The target is the FKBP-type PPIase domain of trigger factor from Mycobacterium leprae.

Target sequence: GDFVSIDLSATINGEKVPNADAEGLSHEVGYGRLIAGLDDALVGLSAGESRVFTTQLATSKHAGQDAEVIVTVKSVKERELP

Starting nanobody binder, numbered sequentially along the chain: QLQLVESGGGLVQAGGSMRLSCAASGSIFFYRVGWHRQAPGKQRELVAAINLQGIHYDDSVKGRFTISRDNTKNTVYLQMNSLKVEDTAVYYCAREERGYHIEYYWGQGTQVTVSS

Structure prediction before any mutation:
Amino acid sequence: GDFVSIDLSATINGEKVPNADAEGLSHEVGYGRLIAGLDDALVGLSAGESRVFTTQLATSKHAGQDAEVIVTVKSVKERELP
Amino acid sequence: QLQLVESGGGLVQAGGSMRLSCAASGSIFFYRVGWHRQAPGKQRELVAAINLQGIHYDDSVKGRFTISRDNTKNTVYLQMNSLKVEDTAVYYCAREERGYHIEYYWGQGTQVTVSS
């Protein structure tokens, strides 16, 4: 993977989840499993573009609930391997 | 900018329980947050970690420690039960961000001392 800087926010049942925001989160596409569906949602997005995807949360009091996540790509940097 | 403040450490007898808290000044919802510990003369080691998709425990603490978080309070907890002298260490909270740069935001640590 490519590296992205992204904004994220989440709602559950149409309501904003408290503190469920990230601005400028750095992420390597394909690395780690932060949120199921995130890497698929990023396919084909360019800087400035957004996508909404639904994911089932697996931990904390939200386990088993579906969250609607909005991802906005702020920047994309292609990985250059030696 | 982001600050993590650990609390809840102290002295406890072996077999006892203790709960550590890690309060964040900003959002931790989309991030992996871990508890690490460093015993005297040893390397800092990951004890437990939590993100939206799963929980990880080091084998030495499975069944005794429970990590959890309260997103309303931007706080991560470590419930430590059946404490052993070997659990004596400084415990650190860290927010991890893995991308173009790997960044760790560390707290200052809280001492846990388990006496026999």
């Amino acid at each position: 993977g490519d590296f992205v800087s992204i904004d994220l926010s989440a709602t559950i049942n149409g309501e904003k989840v408290p503190n469920a925001d990230a601005e400028g989160l750095s992420h390597e596409v394909g690395y780690g499993r932060l949120i199921a569906g995130l890497d698929d949602a990023l396919v084909g997005l360019s800087a400035g573009e957004s996508r909404v995807f639904t994911t089932q949360l697996a931990t904390s009091k939200h386990a088993g609930q579906d969250a609607e996540v909005i991802v906005t790509v702020k920047s994309v940097k292609e990985r250059e391997l030696p | 900018q982001l600050q993590l403040v650990e609390s809840g450490g102290g002295l406890v007898q072996a077999g006892g329980s203790m709960r550590l808290s890690c309060a964040a000044s900003g959002s931790i919802f989309f991030y992996r947050v871990g508890w690490h510990r460093q015993a005297p003369g040893k390397q800092r080691e990951l004890v437990a970690a939590i993100n939206l998709q799963g929980i990880h425990y080091d084998d030495s603490v499975k069944g005794r420690f429970t990590i959890s978080r309260d997103n309303t309070k931007n706080t991560v907890y470590l419930q430590m039960n059946s404490l052993k002298v070997e659990d004596t260490a400084v415990y650190y909270c860290a927010r991890e961000e893995r991308g173009y740069h790997i960044e760790y935001y560390w707290g200052q640590g809280t001492q846990v001392t388990v006496s026999s």

Nothing here is measured: all structures and effects on binding are computed predictions.

## Design 1

Problem: Binder Phe30, in CDR1, rests against target residues including Leu8, Ala20, Ala22, Ile35 and Val69. What consequence does Phe30His have for binding?

Solution: Predicted binding becomes far weaker, so the starting design remains the parent, the best so far. His30 hydrogen-bonds to the Ala20 backbone but packs only against Leu8 and Ile35. This hydrophobic patch probably prefers a larger, less polar ring.

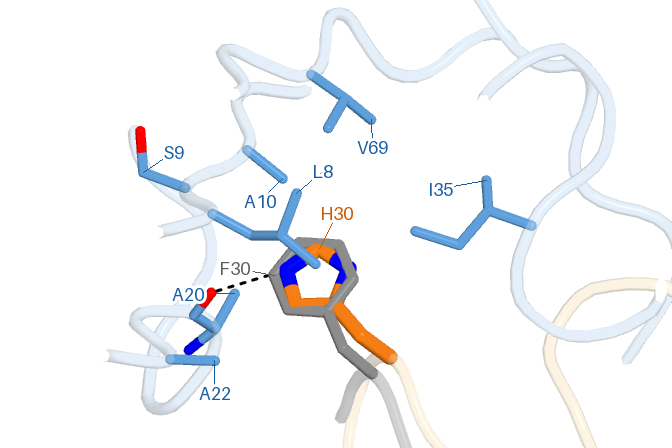
Phe30His near target Leu8, Ile35 and Val69, with the old side chain gray, the new orange and target residues blue. The close-ups each come from a single predicted structure, whose polar contacts are dashed; the description keeps to bonds found in a majority of the models.

## Design 2

Problem: Binder Gln53, in CDR2, touches target Ile35 and Ala36. Predict the outcome of Gln53Tyr on complex formation.

Solution: Complex formation is predicted to be essentially unaffected, and the parent stays. Tyr53 leans on target Arg33 instead, apparently an even trade.

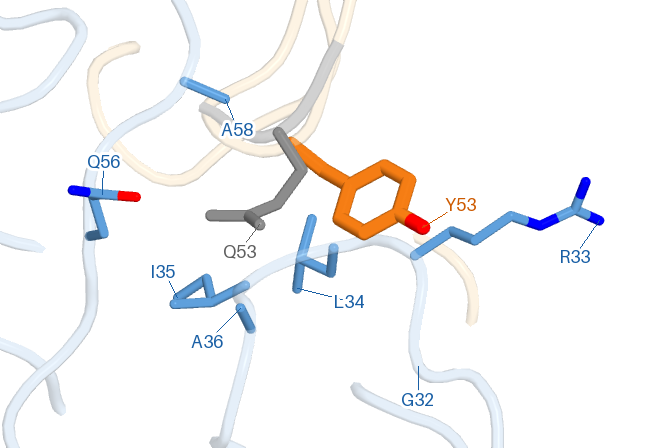
Gln53Tyr beside target Arg33, Ile35 and Ala36.

## Design 3

Problem: Binder Phe30 covers the hydrophobic patch, while Tyr100, in CDR3, touches target Phe3 and hydrogen-bonds to Lys77. Where does Phe30Trp with Tyr100Trp stand relative to the parent?

Solution: About level in predicted binding, so neither is kept. Trp30 still reaches target Leu8 and Val69, and Trp100 retains the packing without the hydrogen bond. Large aromatic rings seem tolerated at both positions.

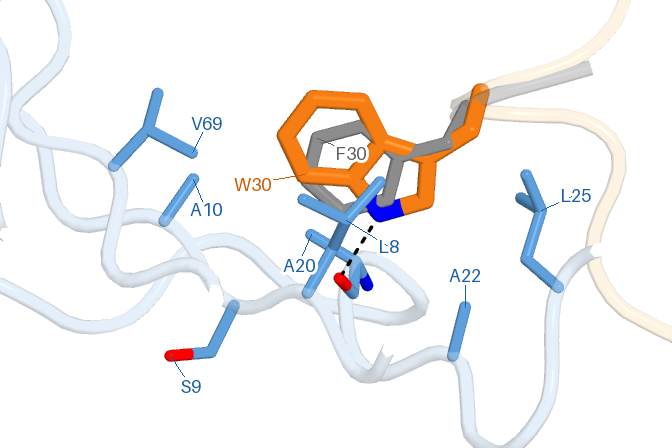
Phe30Trp among target Leu8, Leu25 and Val69.

## Design 4

Problem: Binder Gln53 contacts target Ile35 and Ala36, and binder Ile55 meets target Thr59. What do Gln53Glu and Ile55Thr do to binding?

Solution: Predicted binding hardly changes, and the parent stays. Glu53 forms a salt bridge with target Arg33, while Thr55 only grazes Thr59. Gain and loss may cancel.

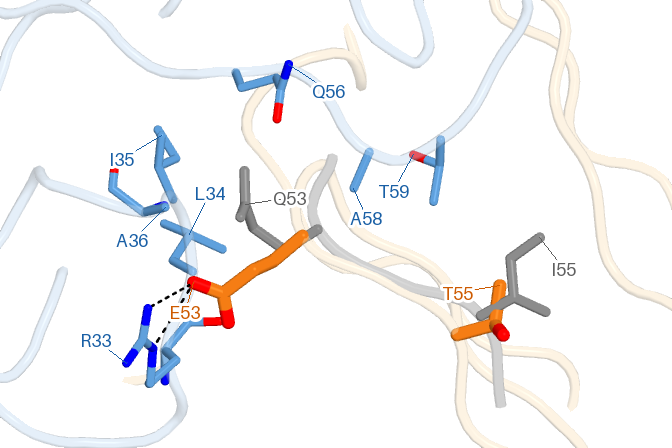
Gln53Glu and Ile55Thr near target Arg33, Ala36 and Thr59.

## Design 5

Problem: Binder Asn51 hydrogen-bonds to target Arg33's backbone and to Thr59; binder Tyr100 contacts target Phe3 and Lys77. Predict the outcome of Asn51Thr with Tyr100Arg.

Solution: The pair is predicted to leave complex formation about the same and is dropped. Thr51 adds contact with target Leu34, while Arg100 loses Lys77, perhaps because both are positive.

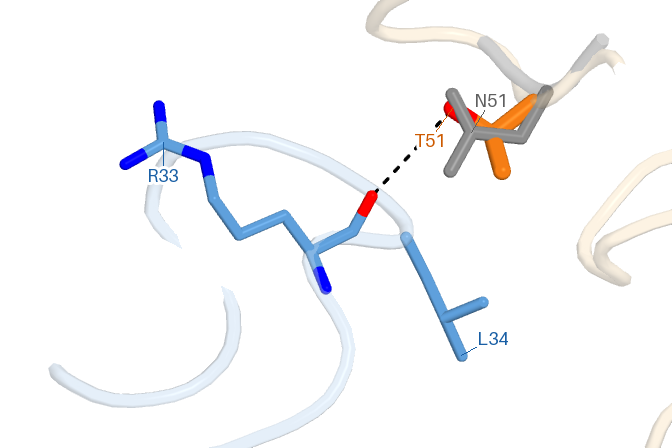
Asn51Thr beside target Arg33 and Leu34.

## Design 6

Problem: Binder Leu52 touches target Leu57 and pairs its backbone with Ala58 and Thr59; binder Arg98 hydrogen-bonds to target Tyr31. Where does Leu52Ile with Arg98Gln stand?

Solution: Roughly level in predicted binding with the parent, which stays. Ile52 keeps the pairing and adds target Ile35, while Gln98 trades Tyr31 for other neighbours, including target His27 and Leu34. The new contacts may simply offset those lost.

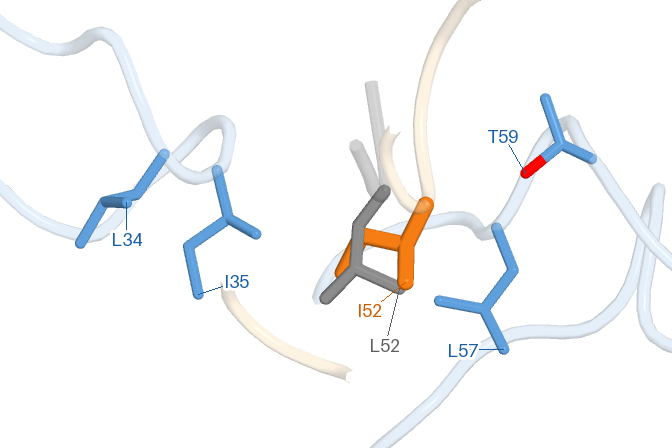
Leu52Ile near target Ile35, Leu57 and Thr59.

## Design 7

Problem: Binder Leu52 lies against target Leu57, and binder Gly99 skims target Phe3 and Ser26 to Glu28. What consequence do Leu52Met and Gly99Met have?

Solution: Almost none for predicted binding, and neither is kept. Met52 adds target Ile35 and preserves the backbone bonds, while Met99 makes little contact. Position 52 seems to accept several hydrophobic shapes.

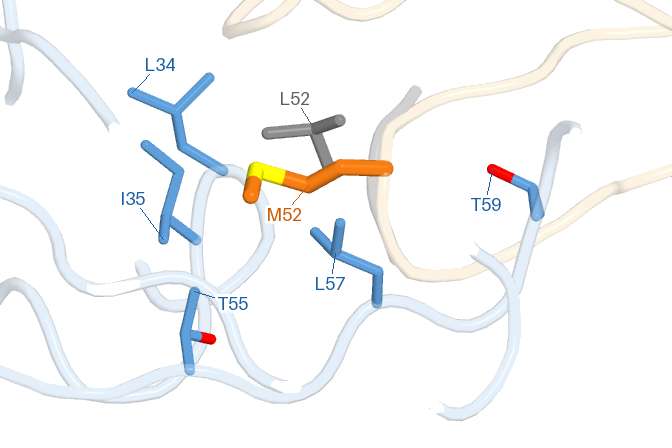
Leu52Met near target Ile35, Leu57 and Thr59.

## Design 8

Problem: Binder Asn51 hydrogen-bonds to target Arg33's backbone and, through its own backbone, to Thr59. Predict the outcome of Asn51Thr alone.

Solution: Complex formation is predicted to be slightly favoured, and this becomes the parent. Thr51 keeps the Thr59 bond and loses the other, so the contacts do not explain the gain.

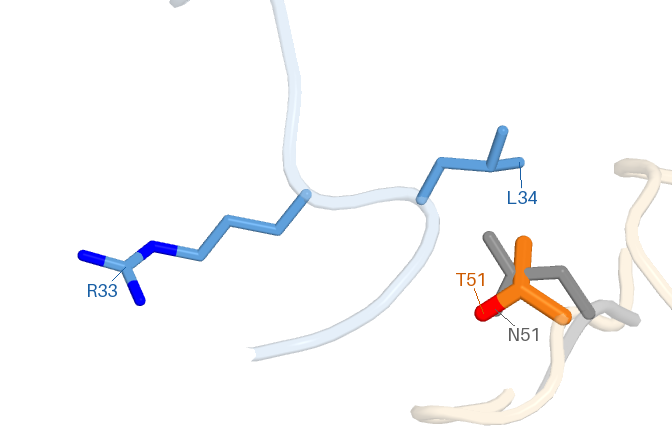
Asn51Thr with target Arg33 and Leu34.

## Design 9

Problem: Binder His56 has no stable target contact, and Tyr100 now touches only target Phe3. Where does His56Tyr with Tyr100Glu stand?

Solution: About level in predicted binding, so the parent stays. Tyr56 also finds no partner. Glu100 forms a salt bridge with target Lys77, which brings no evident benefit in this combination.

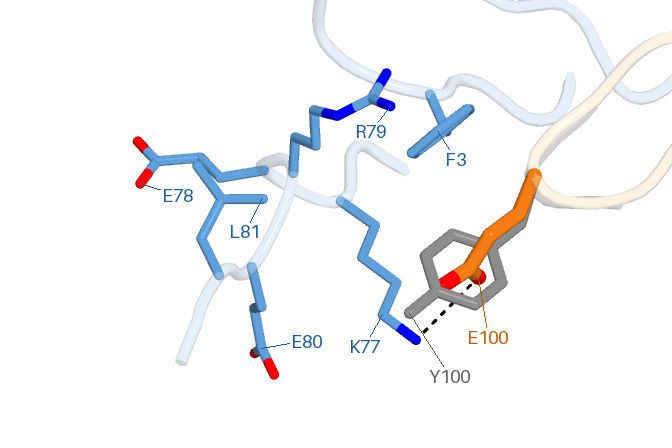
Tyr100Glu near target Phe3 and Lys77.

## Design 10

Problem: Binder Thr51 bonds through its backbone to target Thr59. What does Thr51Asp do to binding?

Solution: Predicted binding becomes weaker, and Thr51 stays. Asp51 gains a salt bridge with target Arg33, but binder Arg32 now also lies near that positive residue. Repulsion, or the cost of stripping water from aspartate, may outweigh the bridge.

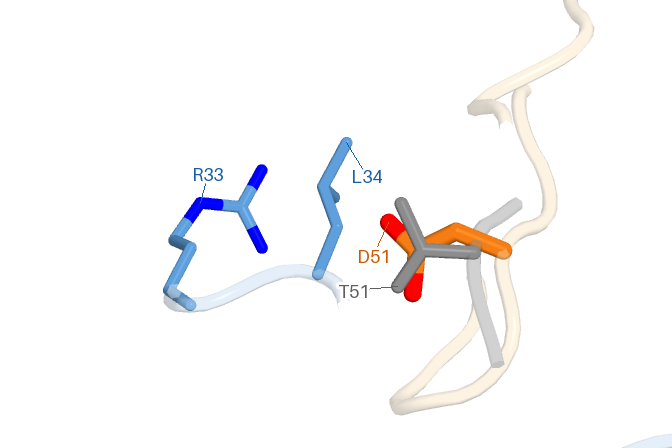
Thr51Asp beside target Arg33 and Leu34.

## Design 11

Problem: Binder Gln53 touches target Ile35 and Ala36 and hydrogen-bonds to Gln56's backbone; binder Tyr100 touches target Phe3. Predict the outcome of Gln53Met with Tyr100Glu.

Solution: Complex formation is predicted to be favoured, and both mutations enter the parent. Met53 spans target Ile35, Ala36 and Leu57, while Glu100 forms the Lys77 salt bridge. Design 9 had that bridge without improving, which suggests that methionine's hydrophobic fit matters, although neither mutation is tested alone.

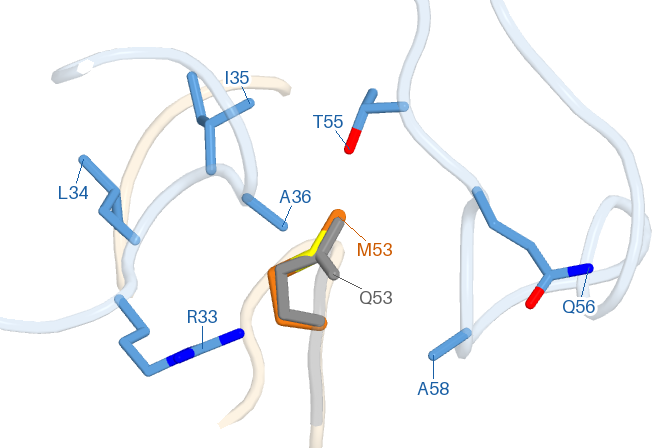
Gln53Met near target Ile35, Ala36 and Gln56.

## Design 12

Problem: Binder Met53 contacts target Ile35, Ala36 and Leu57, and binder Glu100 pairs with target Lys77. Where does Met53Asp with Glu100Tyr stand?

Solution: Behind the parent in predicted binding, so both are dropped. Asp53 misses Leu57, and Tyr100 cannot form the salt bridge. Either loss could contribute.

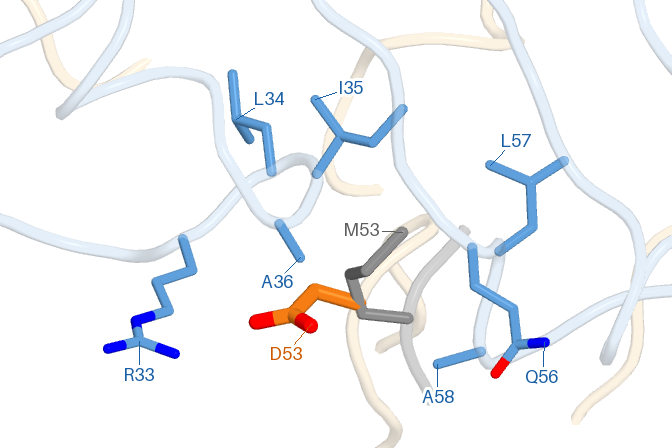
Met53Asp near target Arg33, Ile35 and Leu57.

## Design 13

Problem: Binder Ser27 hydrogen-bonds to the backbone of target Asp21. What consequence does Ser27Met have?

Solution: Predicted binding becomes far weaker, and Ser27 stays. Met27 touches target Ala22 but loses the hydrogen bond, and binder Phe30 loses some packing. A bulky replacement for the small hydroxyl side chain probably unsettles CDR1.

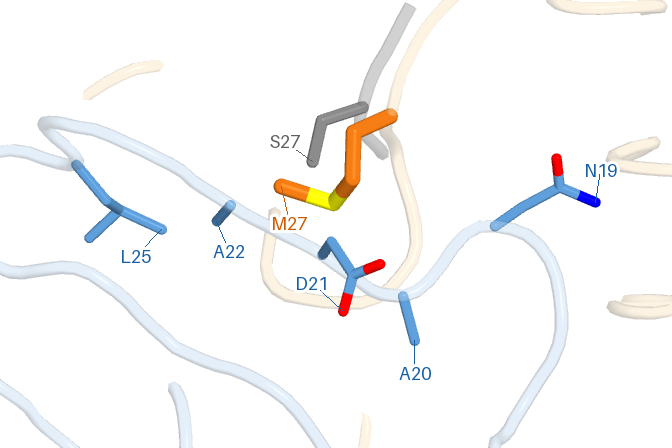
Ser27Met beside target Asn19, Asp21 and Ala22.

## Design 14

Problem: Binder Phe30 still sits against target Leu8, Ile35, Val69 and their neighbours. Predict the outcome of Phe30His in the current parent.

Solution: Complex formation is predicted to be strongly disfavoured, and Phe30 stays. The binder cannot be placed reliably, so its contacts are uncertain. Gains elsewhere apparently cannot replace this hydrophobic anchor.

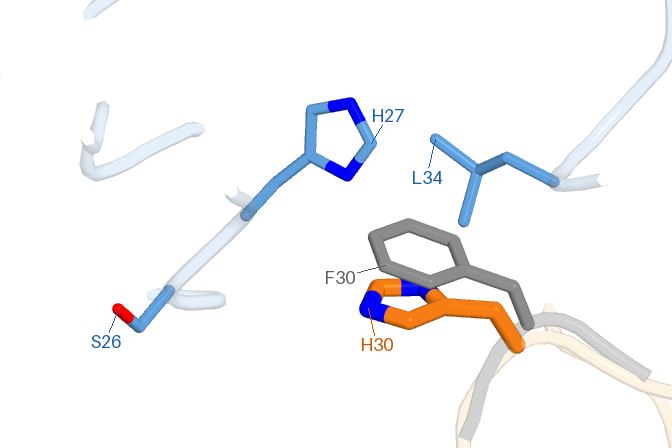
Phe30His, with the parent overlaid on the new pose, near target Ser26, His27 and Leu34.

## Design 15

Problem: Binder Glu97 hydrogen-bonds to target Ser26's side chain and backbone; binder Arg98 touches target Tyr31 and pairs backbones with Glu28. Where does Glu97Asn with Arg98Lys stand?

Solution: Slightly behind in predicted binding, so the parent stays. Asn97 loses the bond to Ser26's side chain, and Lys98 hardly reaches the target. Together they may loosen CDR3.

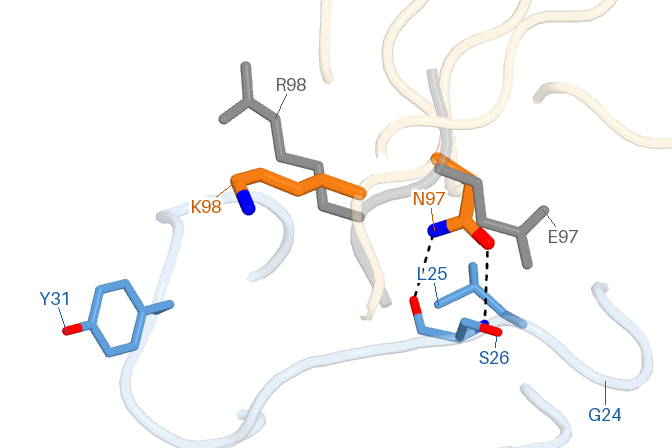
Glu97Asn and Arg98Lys near target Ser26 and Tyr31.

## Design 16

Problem: Binder Arg32, in CDR1, only brushes target Leu34. What does Arg32Trp do to binding?

Solution: Predicted binding becomes weaker, and the mutation is dropped. Trp32 merely grazes target Arg33, while hydrogen bonds to target Asn19 and Glu28 disappear elsewhere. The broad ring may disturb how the binder sits.

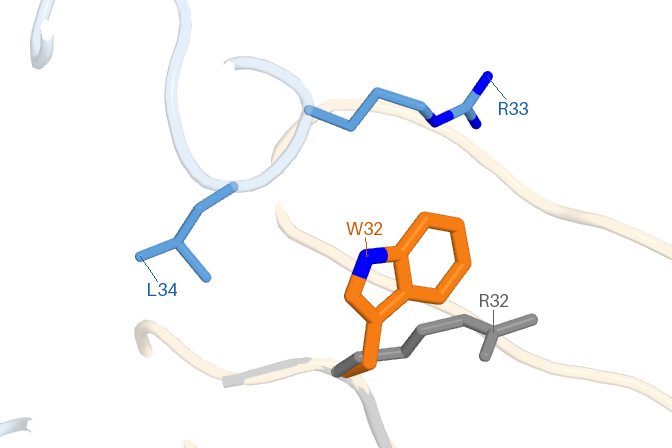
Arg32Trp beside target Arg33 and Leu34.

## Design 17

Problem: Binder Thr51 and Glu97 hydrogen-bond to target Thr59 and Ser26, respectively. Predict the outcome of Thr51Ser with Glu97Asn.

Solution: Complex formation is predicted to be disfavoured, and the parent stays. Ser51 keeps its bond, but Asn97 holds only Ser26's backbone, and binder Met53 leaves target Leu57. Both designs containing Asn97 fall behind, which suggests, without isolating the cause, that glutamate fits better.

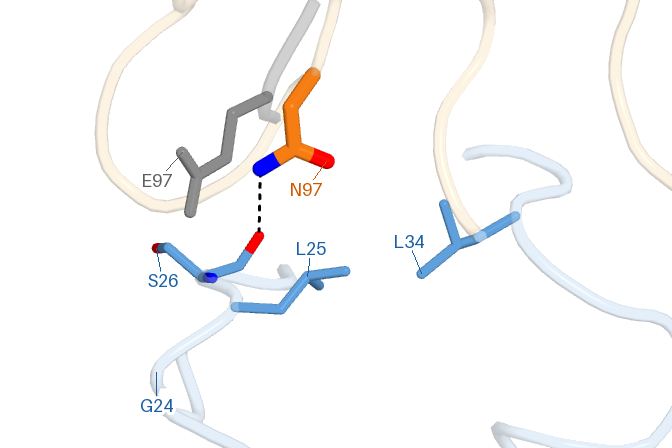
Glu97Asn near target Leu25 and Ser26.

## Design 18

Problem: Binder Arg32 makes faint contact with target Leu34, and binder Val33 has no stable target contact. Where does Arg32Ile with Val33Met stand?

Solution: Slightly ahead of the parent in predicted binding, and both are kept. Ile32 settles against Leu34, and binder Arg69 gains a hydrogen bond to target Ser60. A compact hydrophobic residue probably suits Leu34, although Met33, without steady contact, could help indirectly.

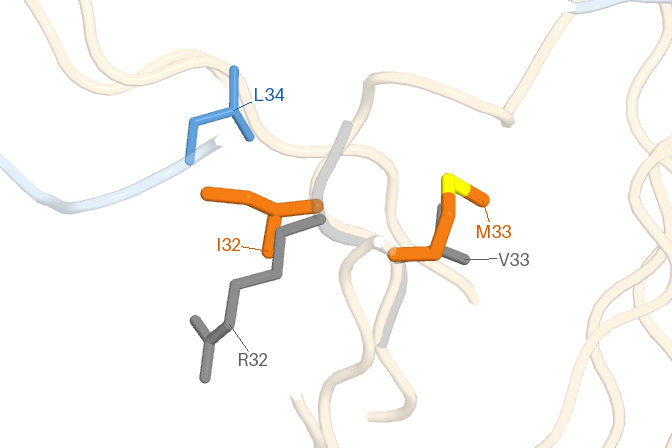
Arg32Ile and Val33Met with target Leu34.

## What the predictions favour

Design 18 is the best overall, carrying Arg32Ile, Val33Met, Asn51Thr, Gln53Met and Tyr100Glu. It is predicted to bind far better than the starting design, with a confidently modelled interface.

Final sequence: QLQLVESGGGLVQAGGSMRLSCAASGSIFFYIMGWHRQAPGKQRELVAAITLMGIHYDDSVKGRFTISRDNTKNTVYLQMNSLKVEDTAVYYCAREERGEHIEYYWGQGTQVTVSS

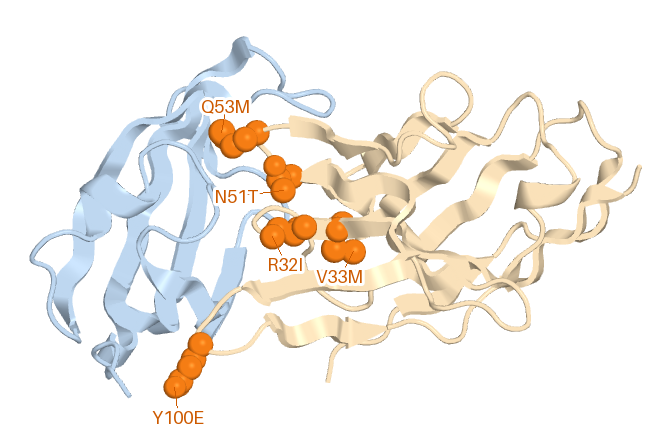
The final complex, with the target pale blue, the binder pale orange and side chains that differ from the start as orange spheres.

The predictions most clearly favour a large hydrophobic ring at binder position 30, against target Leu8, Ile35 and Val69, and a small hydrogen-bonding serine at binder position 27. In CDR2, they favour threonine at 51 and accept several hydrophobic residues at 52, whose backbone pairs with target Ala58 and Thr59.

Paired mutations give more tentative support to binder Ile32 and Met53 for hydrophobic packing, Glu97 and Arg98 for holding target Ser26 and Tyr31, and binder Glu100 opposite target Lys77.

In the binder, the predictions argue against histidine at 30, methionine at 27, tryptophan at 32, and aspartate at 51 and possibly 53. An added salt bridge does not by itself ensure stronger predicted binding.